Interviewer: What is the target, and where does the binder sit?

Designer: It is a xylose isomerase-like TIM barrel domain-containing protein from Phycisphaerae, possibly a single domain of it. A 91-residue helical minibinder lies against helices and loops bearing aromatic, aliphatic and charged side chains. All structures and binding changes described here are computational predictions, not observations.

Interviewer: The target sequence is: MAIILDPQQHQYLRQGTHEPYAVDAGVSMTQWVDGPTSTGDVERVIVHDRLGHRGDNPDQDAQSWLQSWSQSGWEQFDRLHEQARTVAQSLGAELLLCPNSAGMLSDAVCTLNWVARGGGQQARLMLDPMGWVVESMSRDLPDHLDRIAALCVEMIEHDRVACVLVRSSAGEGMDPVSLGAGDVDPGMLVERLGPLLTRAPEIAVLEETDLGLLEAVEPR

The starting binder is: SNDDEIEYIRDILEELKEDREQGEYNEQDVIDSIKRALSNLMYLLANRDEDDEDEYEDLKEEAIEIIADFYGYDEDEIRDQVDDILGDIDD

How do they meet?

Designer: Binder helix 2 covers the target's W65, W69 and V109. Helix 1 reaches target R147, while helices 3 and 4 meet the target's stretch from A62 to Q71.

Interviewer: What does the mutation E27M do in helix 2?

Designer: The variant ranks about the same. Glutamate only grazes target Q60, and methionine only grazes target P58 and D59. The starting design remains the current lead.

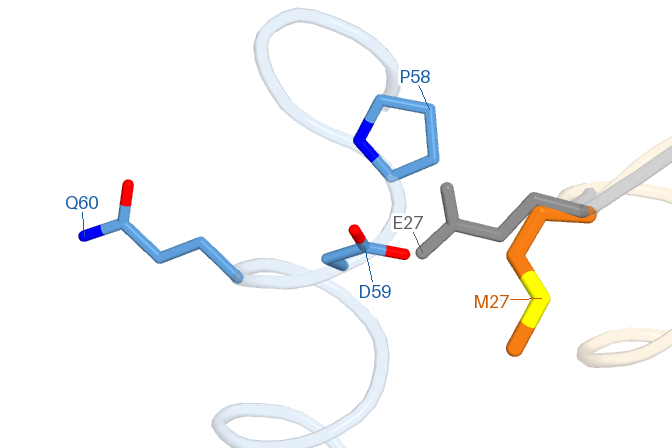
E27M is shown with the old side chain in gray, the new one in orange, and target P58, D59 and Q60 in blue. The close-ups each come from a single predicted structure, whose polar contacts are dashed; some don't hold up in repeat predictions, and the text doesn't count them.

Interviewer: And Y73Q, in the loop after helix 3?

Designer: Computed binding holds level, so it is not kept. Tyrosine rests against target Q63 and glutamine hydrogen-bonds to it, apparently an even trade.

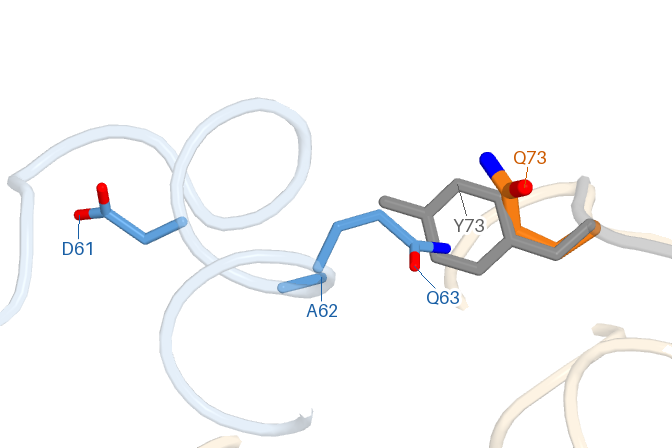
Y73Q is shown with target D61, A62 and Q63.

Interviewer: How about Y73I?

Designer: Again the ranking hardly moves, and tyrosine stays. Isoleucine also leans on target Q63, so that contact seems not to require a ring.

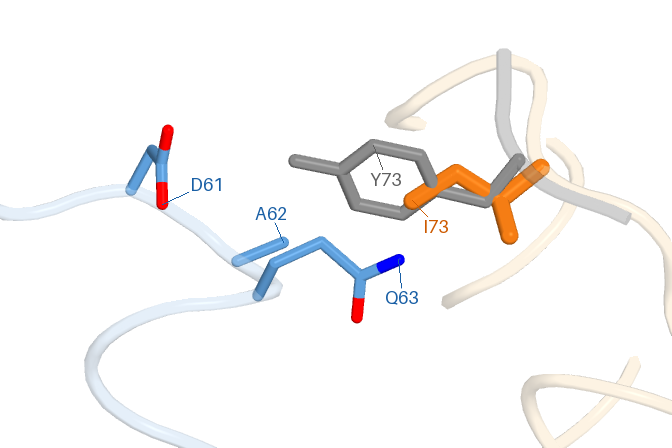
Y73I appears beside target D61, A62 and Q63.

Interviewer: What happens with K35H, in helix 2?

Designer: It ranks better and becomes the current lead. Lysine lies against target W65 and W69, whereas histidine keeps W69 and hydrogen-bonds to target S106. A compact polar ring may suit this partly aromatic, partly polar spot. Nearby, binder I31 gains target H53 and W69, and binder D29 forms a salt bridge with target R54, although binder I34 and L38 leave W65.

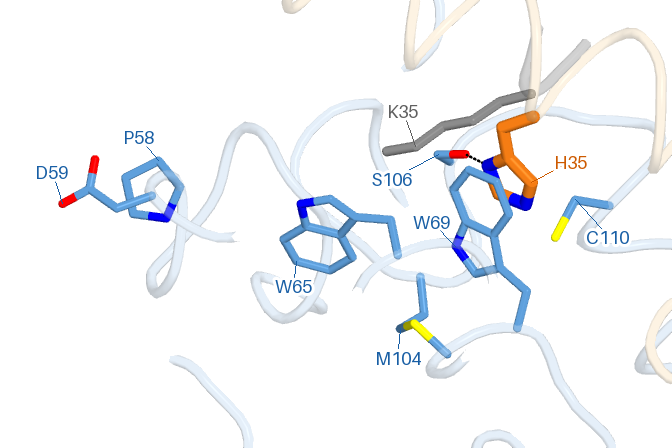
K35H is shown among target W65, W69, S106 and C110.

Interviewer: On that background, how does Y73E fare?

Designer: Computed binding goes down. In the current lead, tyrosine hydrogen-bonds to the backbone of target Q63; glutamate touches Q63 without that bond. Binder H35 also loses its bond to target S106, and either loss could contribute.

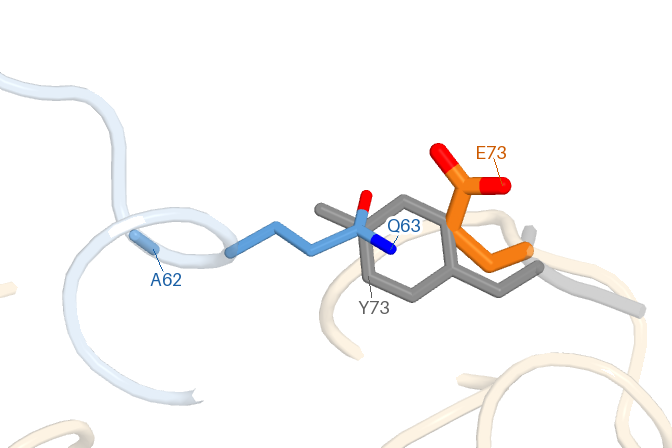
Y73E is shown with target A62 and Q63.

Interviewer: What about N47R, farther along helix 2?

Designer: It ranks about level and is not adopted. Asparagine has no lasting target contact, while arginine forms a salt bridge with target E154. Exposed charge pairs often gain little over contact with water, which may apply here.

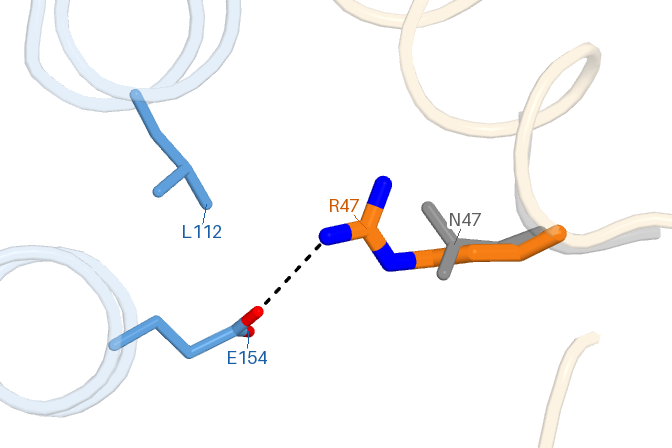
N47R appears with target L112 and E154.

Interviewer: And R36V, in the same helix?

Designer: That is a far poorer predicted binder. Arginine only brushes target D107 and M137, and valine brushes D107, so direct contacts explain little. Binder I31 and L38 lose target W69, and binder H35 loses its bond to target S106. Valine, a weak helix former, may disturb how the helix sits.

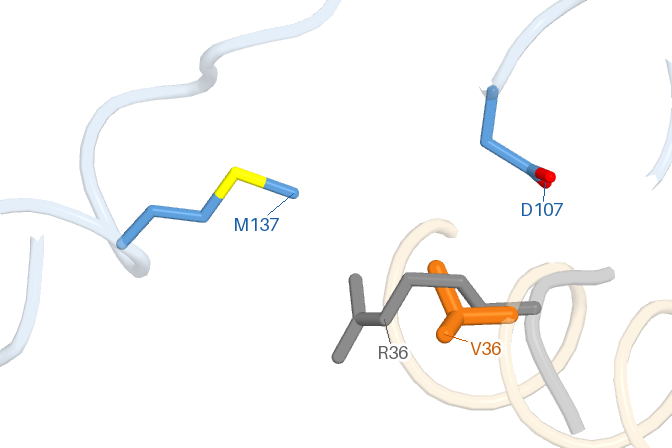
R36V is shown near target D107 and M137.

Interviewer: What comes of N26F/I34V/Y73L?

Designer: It ranks far worse. Loop position 26 has no stable contact either way, and position 34 in helix 2 stays marginal. Leucine at 73 touches target Q63 but loses the backbone hydrogen bond. Binder D29 also parts from target R54, and binder I31 from target H53 and W69. No single mutation can be blamed.

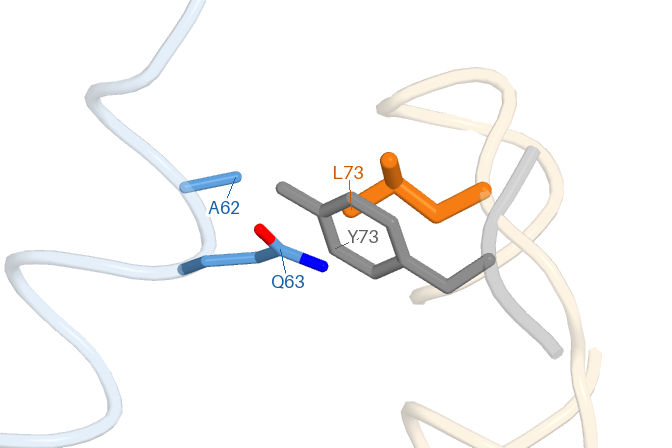
Y73L is shown with target A62 and Q63.

Interviewer: How does Q28R/N40E/N47R compare?

Designer: Computed binding is essentially unchanged, so these helix 2 mutations are set aside. Binder R28 stays against target H53 and R54 but loses glutamine's bond to the H53 backbone. Binder E40 turns a hydrogen bond with target R147 into a salt bridge, and R47 again pairs with target E154. Gains and losses may cancel.

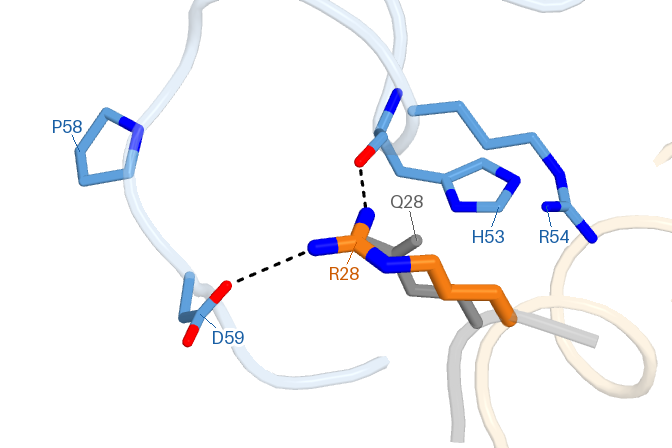
Q28R appears with target H53, R54, P58 and D59.

Interviewer: What does D29S do, early in helix 2?

Designer: Computed binding goes down sharply. Aspartate's salt bridge with target R54 disappears, and serine merely skims target S136. Negative charge here probably helps position this end of the helix in the current lead.

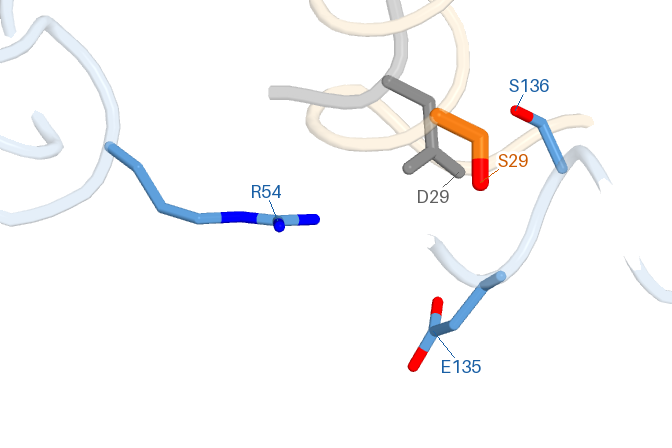
D29S is shown with target R54, E135 and S136.

Interviewer: And D32E/S39E/I85Y?

Designer: This variant ranks far worse. In helix 2, D32 hydrogen-bonds to target H53 and pairs with target R54, and the longer glutamate does neither. Binder E39 keeps serine's contacts with target C110 and N113, adding a bond to N113. In helix 4, Y85 keeps target W69 but loses target L66. Binder D29 and I31 lose contacts too, and the mutations' effects cannot be separated.

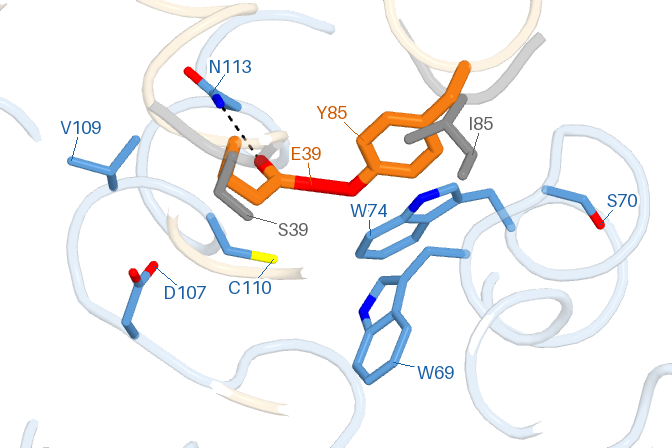
S39E and I85Y are shown with target W69, S70, C110 and N113.

Interviewer: What about A46D/N47R/Y71L?

Designer: It is a better predicted binder, and all three mutations join K35H in the current lead. Helix 2 positions 46 and 47, previously without lasting contacts, now form salt bridges with target R117 and E154 respectively. In helix 3, leucine replaces tyrosine against target A62. Binder M42 and the backbone of binder L86 also engage R117. Since N47R alone changes little, engaging R117 is a plausible explanation, but no variant isolates A46D or Y71L.

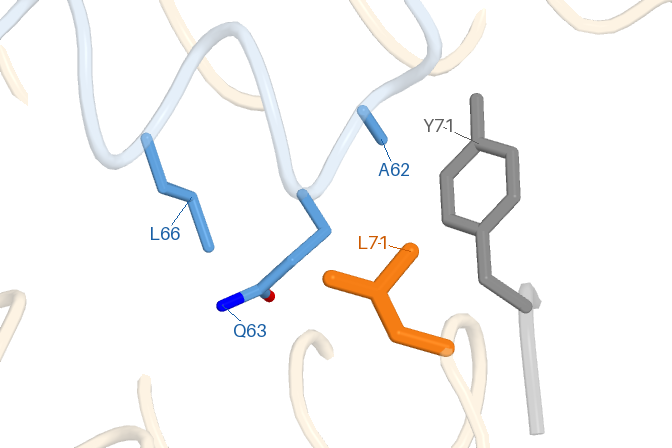
Y71L appears beside target A62, Q63 and L66.

Interviewer: How does Y43K fare, in helix 2?

Designer: It ranks about the same, so tyrosine stays. Lysine still lies along target V109, L112 and L151, but tyrosine's hydrogen bond to target E154 is gone. Lysine's hydrocarbon stem may substitute for the ring.

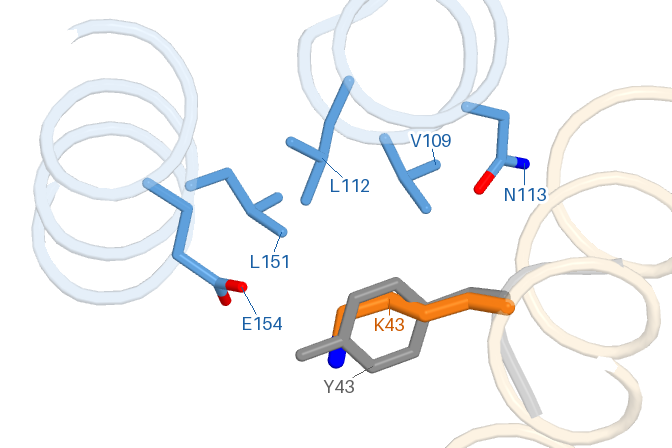
Y43K is shown with target V109, L112, L151 and E154.

Interviewer: And I31V/H35K/Y73K?

Designer: Computed binding goes down. The smaller valine keeps target A62 and W65 but loses H53, D61 and W69. Lysine at 35 trades target H53 and C110 for W65, and lysine at 73 scarcely reaches target Q63. This fits the earlier preference for histidine, though any of the three could contribute.

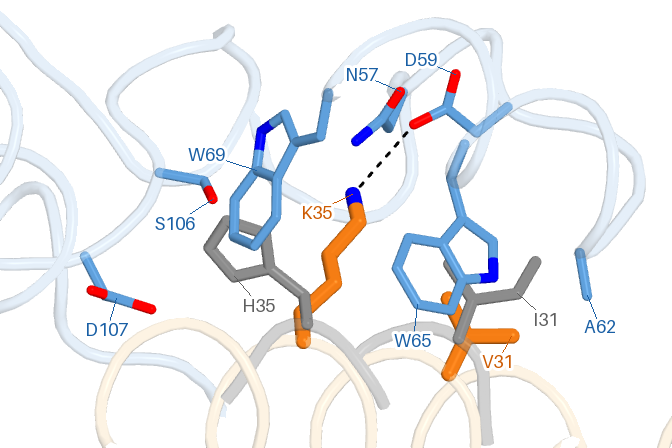
I31V and H35K are shown with target A62, W65, W69 and S106.

Interviewer: What does Y8F do in helix 1?

Designer: The ranking stays level, and it is not kept. Either ring rests against target R147, suggesting the hydroxyl is dispensable.

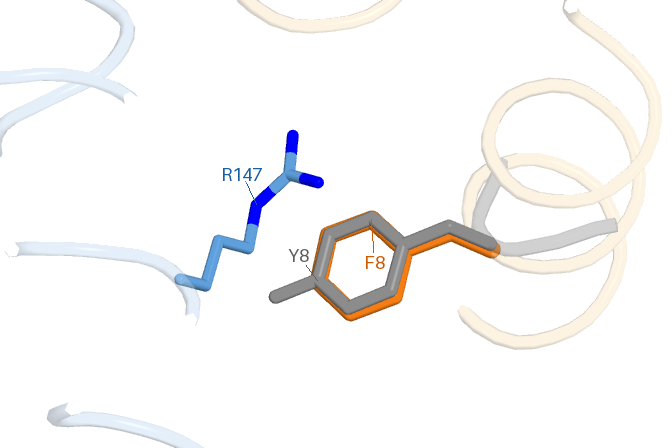
Y8F appears beside target R147.

Interviewer: How about M42R, in helix 2?

Designer: It is a poorer predicted binder. Methionine contacts target N113 and R117, while arginine keeps only N113. Binder D46 and L86 lose R117 as well, perhaps because the new positive charge repels it.

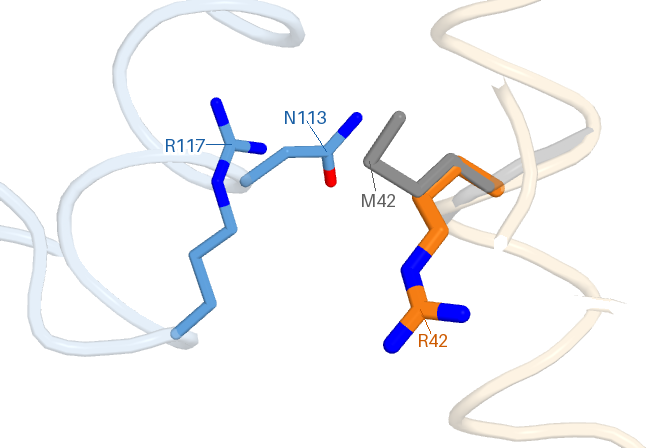
M42R is shown with target N113 and R117.

Interviewer: And E27P?

Designer: Computed binding barely shifts, leaving the current lead in place. Glutamate grazes target D61 and A62, and proline makes no lasting contact. Proline is probably tolerated because this is the start of helix 2.

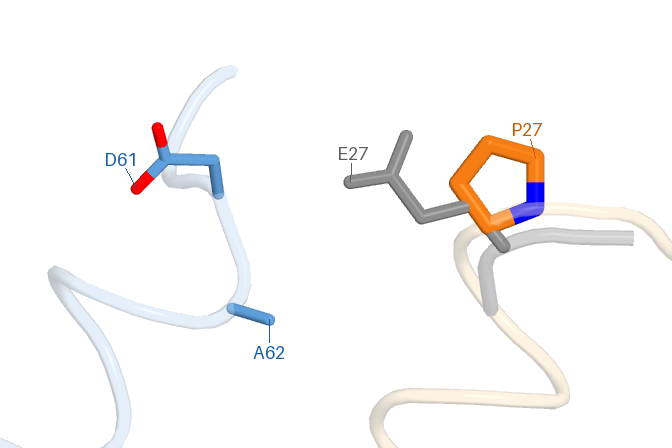
E27P is shown near target D61 and A62.

Interviewer: What happens with I85L, in helix 4?

Designer: It ranks worse. Isoleucine touches target L66 and W69, but leucine reaches only W69. Binder Q81 loses its bond to target Q63, and binder D84 its packing against target S70. The side chains are the same size, so branching seems to matter.

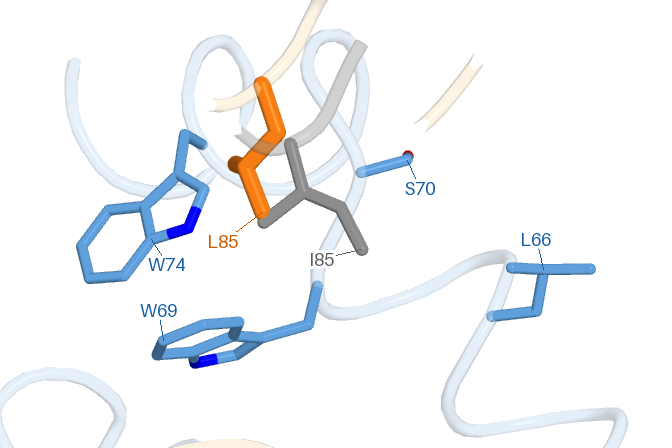
I85L appears with target L66, W69, S70 and W74.

Interviewer: Which design is best overall?

Designer: The one carrying K35H/A46D/N47R/Y71L, which ranks far better than the start and has a confidently predicted interface. Its sequence is: SNDDEIEYIRDILEELKEDREQGEYNEQDVIDSIHRALSNLMYLLDRRDEDDEDEYEDLKEEAIEIIADFLGYDEDEIRDQVDDILGDIDD

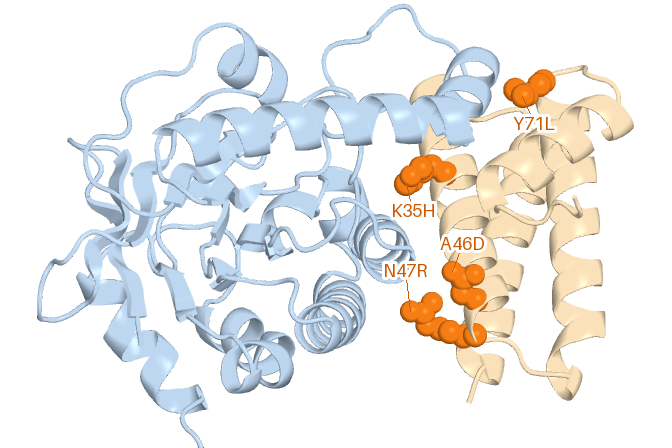
The final complex shows the target in pale blue and the binder in pale orange, with side chains that differ from the start as orange spheres.

Interviewer: So what does this target want from a binder?

Designer: The predictions favor an interface carried by helix 2. At one end, they favor hydrophobic I31 and the H35 ring against target H53 and W69, with short acidic D32 beside target R54. At the other, they favor uncharged M42 at target R117, and the combination of acidic D46 facing R117, basic R47 facing target E154, and helix 3's L71 on target A62. In helix 4, isoleucine at 85 is preferred for spanning target L66 and W69.

Binder positions 8, 27 and 43 tolerate the substitutions tried, and 73 accepts glutamine or isoleucine in the starting design. The predictions argue against glutamate at 73, arginine at 42 and leucine at 85. They strongly disfavor D29S and R36V, even though neither position holds a firm contact in the final model, so a residue that looks idle is not necessarily free to change.